# Nanobody variants against a bacterial DUF3781 domain-containing protein

Target, the DUF3781 domain-containing protein: MNQTEKSNCDLLNNLEKIHTTEMGVDRIRKNLRLDSGVSDVVDFCKKKISTAECKIYRQGKNWYCEVDGMKITVNAYSYTIITAHRM

Starting nanobody binder, numbered sequentially along the chain: EVQLVESGGGLVQAGGSLRLFCAASGLFFKYSFMAWLRQAPGKRREWVATIDGEGTATYADSVKDRFTISRDNAKNTVSLQMNSLKPEDTAIYFCARARGYLSPDREGLILYWGQGTQVTVSS

All structures and outcomes here are model predictions, and none comes from an experiment.

## Trial 1: Y31D

With the starting nanobody as the baseline, what happens when Tyr31 in CDR1 becomes aspartate?

Result: Y31D is predicted to bind far worse. Tyr31 hydrogen-bonds to target Asp43 and rests against Asp43, Lys46 and Lys47, whereas the variant cannot be placed reliably. Aspartate probably sacrifices the ring's packing while bringing a like charge toward Asp43.

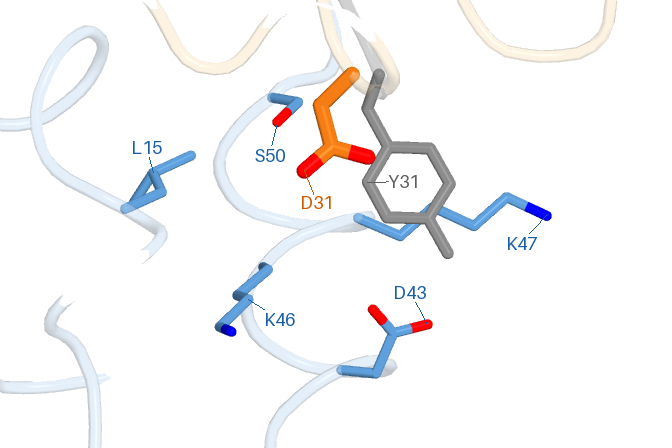
Y31D laid onto the baseline pose, with the old side chain gray, the new one orange, and target residues including Asp43, Lys46 and Lys47 blue. Dashes in these pictures mark polar contacts in a single prediction; the discussion ignores those that don't recur across predictions.

## Trial 2: K30G

How does glycine fare in place of Lys30 in CDR1?

Result: Predicted binding is much weaker with K30G. Lys30 forms a salt bridge with target Asp43, and without it the binding mode is uncertain. Both the lost charge pair and a more flexible loop may contribute.

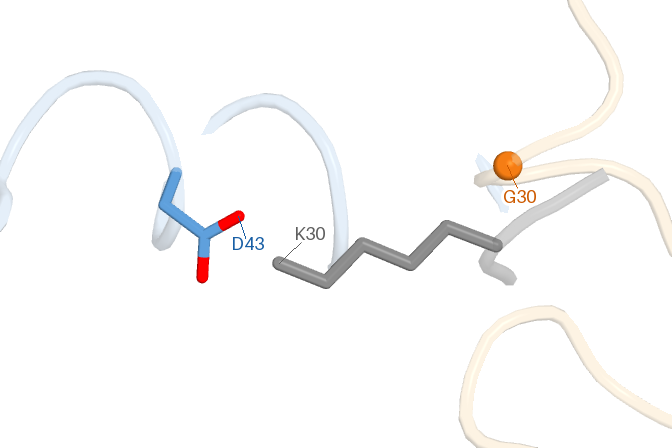
K30G beside target Asp43.

## Trial 3: E54D

What follows from shortening Glu54 in CDR2 to aspartate?

Result: E54D is predicted to be tolerated, and the baseline keeps glutamate. Aspartate retains the salt bridge with target Lys47 but no longer packs against it, suggesting that this packing adds little.

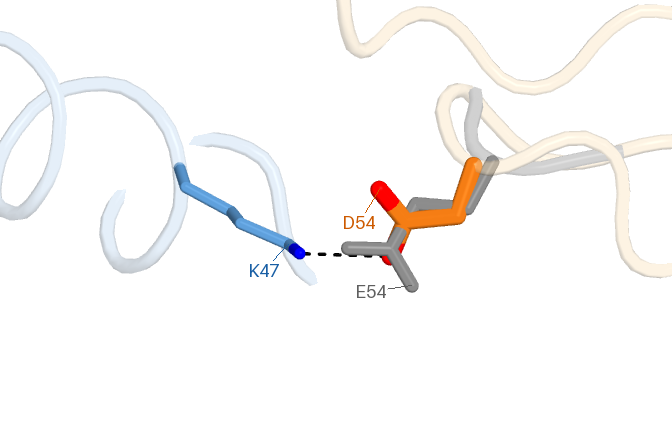
E54D beside target Lys47.

## Trial 4: G108S

What does serine do in place of Gly108 in CDR3?

Result: G108S leaves predicted binding essentially unchanged and is not adopted. Neither residue makes a lasting contact with the target, and the loop seems to accommodate a small side chain here.

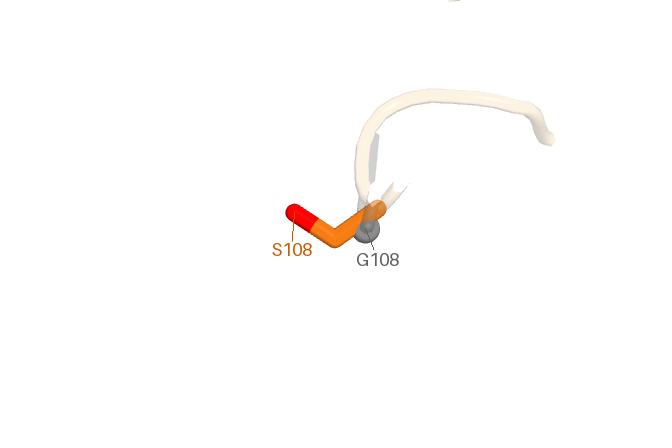
G108S, with no target residue near enough to draw.

## Trial 5: E107L

How does exchanging the charged Glu107 in CDR3 for leucine affect the design?

Result: E107L is predicted to bind better and becomes the baseline. Neither glutamate nor leucine touches the target consistently, so direct contacts do not explain the gain.

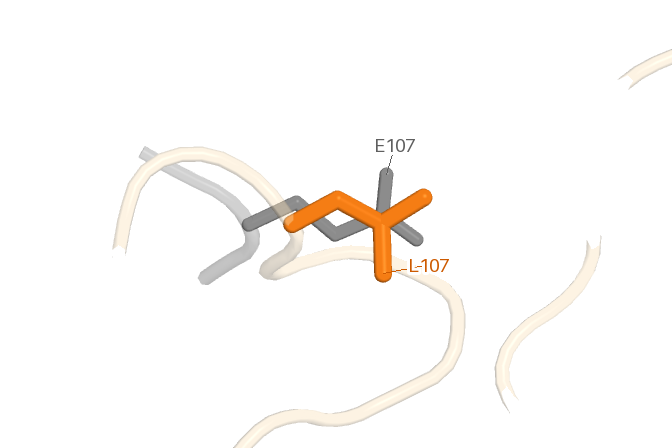
E107L, with no target residue within drawing range.

## Trial 6: F33Y

What happens when Phe33 in CDR1 gains a hydroxyl and becomes tyrosine?

Result: Predicted binding is improved, and F33Y joins E107L in the baseline. Phe33 only grazes target Ser50 and Ala52, while Tyr33 settles against Thr51. The longer, polar-tipped side chain may be a better match for this small polar loop residue.

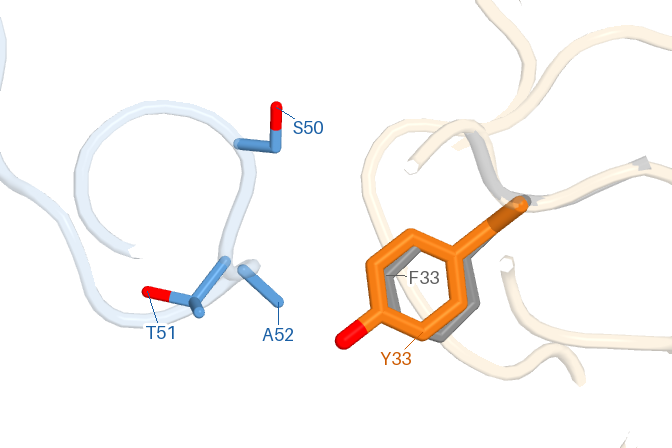
F33Y with target Ser50, Thr51 and Ala52.

## Trial 7: G26T

What is the effect of threonine in place of Gly26 in CDR1?

Result: G26T is predicted to be very damaging. Gly26 only brushes target Asn13, yet the variant has no dependable bound arrangement. So light a contact explains little, and glycine may instead permit a backbone shape that branched threonine resists.

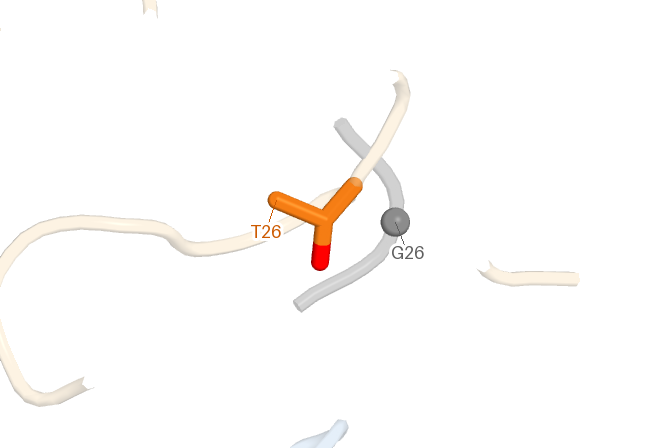
G26T, with no target residue close enough to show.

## Trial 8: F28R/Y31Q

How does the design respond when Phe28 and Tyr31 in CDR1 become arginine and glutamine?

Result: F28R/Y31Q is predicted to bind far worse. In the baseline, Phe28 lies against target Leu15, Glu16 and Lys46 and shares a backbone hydrogen bond with Asn13, while Tyr31 engages target Asp43, Lys46 and Lys47. The variant's position on the target is uncertain. Flexible polar side chains probably cover this helical surface less well than rings, though the two edits cannot be judged separately.

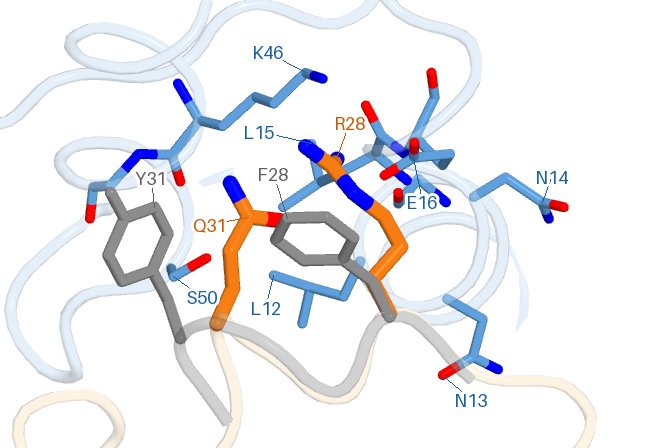
F28R/Y31Q laid onto the baseline pose, with target residues including Leu15, Glu16, Lys46 and Lys47.

## Trial 9: R97L

What happens when Arg97, at the base of CDR3, becomes leucine?

Result: Predicted binding is greatly reduced by R97L. Arg97 has only a glancing contact with target Leu12, and no reliable complex emerges for the variant. That contact hardly accounts for the loss, so arginine may help support the binder's own loops.

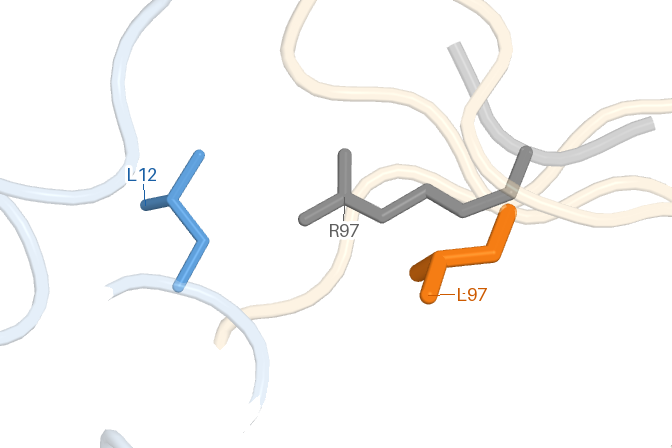
R97L near target Leu12.

## Trial 10: R99W

How does tryptophan compare with Arg99 in CDR3?

Result: R99W is predicted to be highly harmful. Arg99 leans on target Leu12 and hydrogen-bonds to the backbone of Ser50, Thr51 and Cys54, while the variant lacks a well-defined pose. Arginine offers several hydrogen-bond donors on a flexible arm, an arrangement that a bulky ring with one donor is unlikely to reproduce.

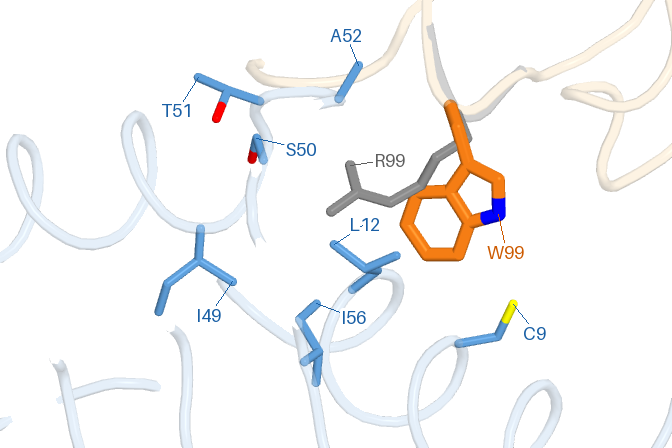
R99W laid onto the baseline pose, with target residues including Leu12, Ser50 and Thr51.

## Trial 11: F28I

What does isoleucine, another hydrophobic residue, do in place of Phe28 in CDR1?

Result: With F28I, predicted binding is much weaker. The ring that covers target Leu15, Glu16 and Lys46 is gone, and the nanobody cannot be positioned with confidence. Hydrophobicity alone seems insufficient, so the ring's reach and flat face probably matter.

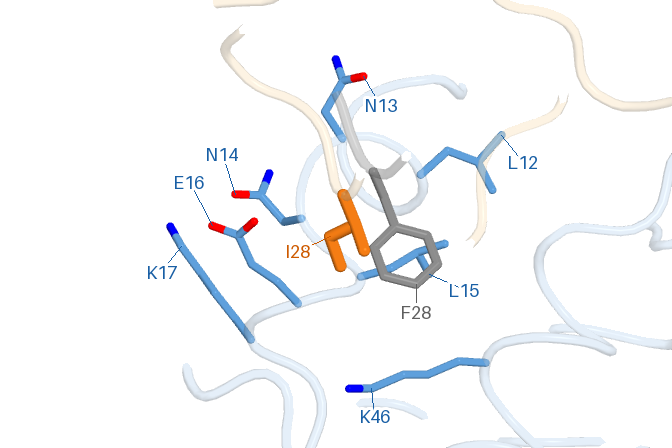
F28I with target residues including Leu15, Glu16 and Lys46.

## Trial 12: L27F/F28S

What if phenylalanine replaces Leu27 in CDR1 while serine replaces Phe28?

Result: L27F/F28S is predicted to bind far worse. Baseline Leu27 scarcely reaches target Asn13, whereas Phe28 sits against target Leu15, Glu16 and Lys46. The variant yields no trustworthy placement. Losing the ring at position 28 is a plausible cause, consistent with F28I, but neither edit is tested alone.

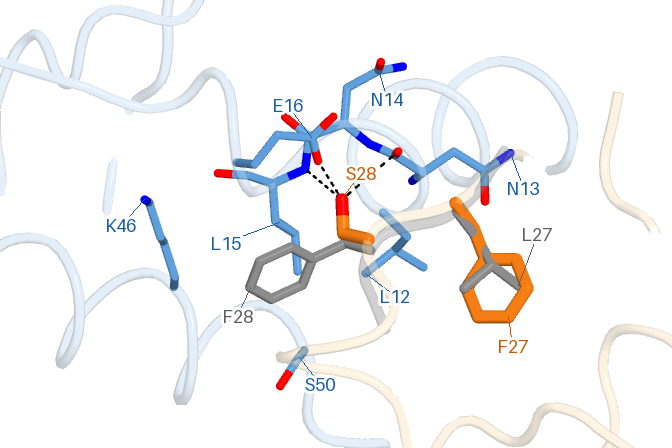
L27F/F28S with target residues including Asn13, Leu15, Glu16 and Lys46.

## Trial 13: S32A/I110V

What comes of trimming Ser32 in CDR1 to alanine and Ile110 in CDR3 to valine?

Result: S32A/I110V is predicted to be advantageous, and both edits enter the baseline. Neither position holds a steady target contact before or after, so contacts leave the gain unexplained. The credit belongs to the pair.

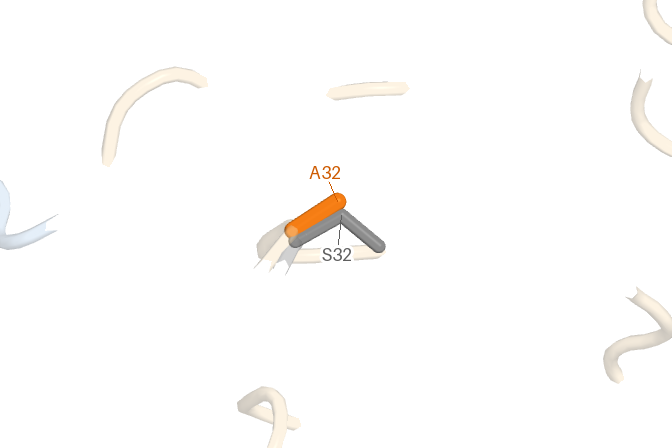
S32A, with no target residue near enough to appear.

## Trial 14: G100Q

How does glutamine fare in place of Gly100 in CDR3?

Result: Predicted binding is much weaker with G100Q. Gly100 just skims target Ala52, and Gln100 packs against it. However, binder Tyr33 loses its contact with target Thr51, and binder Arg99 loses a hydrogen bond that it makes to the target's Ile49 backbone in this baseline. The added bulk may nudge neighboring residues out of position.

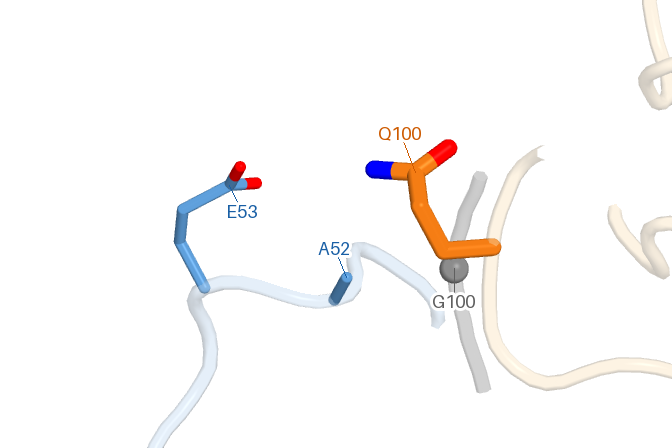
G100Q with target Ala52 and Glu53.

## Trial 15: G100V/L111Y

What happens when Gly100 and Leu111 in CDR3 become valine and tyrosine?

Result: G100V/L111Y is predicted to be strongly damaging. Val100 presses on target Ala52, and Tyr111 keeps leucine's contact with target Cys9 while adding Met1. Yet binder Tyr33 again parts from target Thr51. The resemblance to G100Q suggests crowding at position 100, although the effect of L111Y is not isolated.

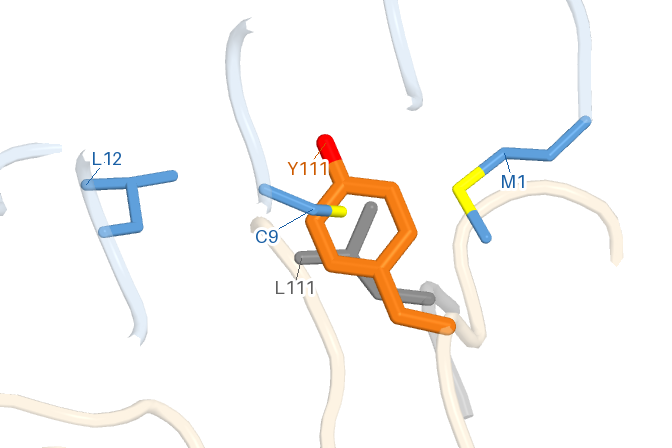
L111Y with target Met1, Cys9 and Leu12.

## Trial 16: R99N

How does the polar residue asparagine compare with Arg99 in CDR3?

Result: R99N greatly reduces predicted binding. Baseline Arg99 lies along target Leu12 and hydrogen-bonds to the backbone of Ile49, Ser50, Thr51 and Cys54, but the variant's binding mode is unresolved. Asparagine is probably too short to span these groups. Together with R99W, this suggests that the site favors arginine's combination of length, charge and donors.

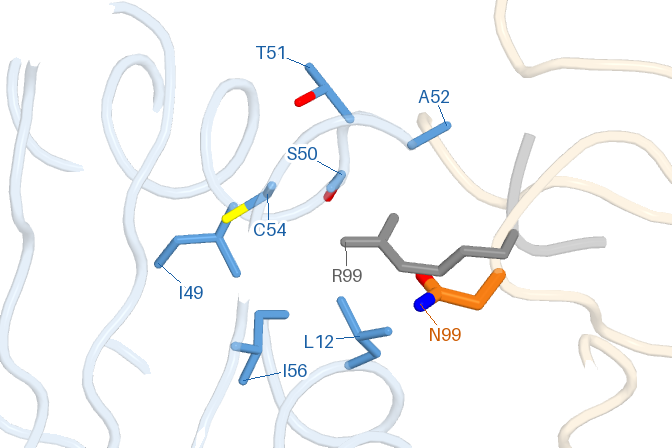
R99N with target residues including Leu12, Ile49, Ser50, Thr51 and Cys54.

## The design carrying S32A/F33Y/E107L/I110V

The best design overall carries S32A/F33Y/E107L/I110V. It is predicted to bind far better than the start, with a confidently modelled interface.

Its sequence: EVQLVESGGGLVQAGGSLRLFCAASGLFFKYAYMAWLRQAPGKRREWVATIDGEGTATYADSVKDRFTISRDNAKNTVSLQMNSLKPEDTAIYFCARARGYLSPDRLGLVLYWGQGTQVTVSS

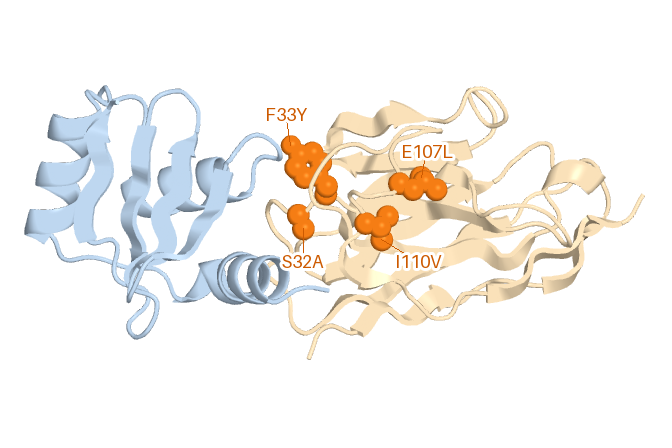
The whole final complex, with the target pale blue, the binder pale orange and the S32A/F33Y/E107L/I110V side chains as orange spheres.

## What this target wants from a binder

In CDR1, the predictions favor aromatic rings against the target's helices: Phe28 on target Leu15, Glu16 and Lys46, and Tyr31 on target Asp43, Lys46, Lys47 and Ser50. They also prefer tyrosine to phenylalanine at binder position 33, beside target Thr51. Complementary charges accompany the rings, with Lys30 pairing with target Asp43 and either acidic residue at position 54 pairing with target Lys47.

In CDR3, they favor Arg99 for reaching the target's backbone. Binder Leu111 and Tyr112 cover target Cys9, and Tyr112 hydrogen-bonds to target Asn13, although neither position is varied alone. Away from direct contact, Leu107 and the Ala32/Val110 pair are preferred in the binder.

The predictions argue against removing the binder's rings at positions 28 and 31, replacing Lys30, Arg97 or Arg99, or adding bulk at Gly26 or Gly100. As position 100 shows, a variant can gain a contact and still be predicted to bind far worse.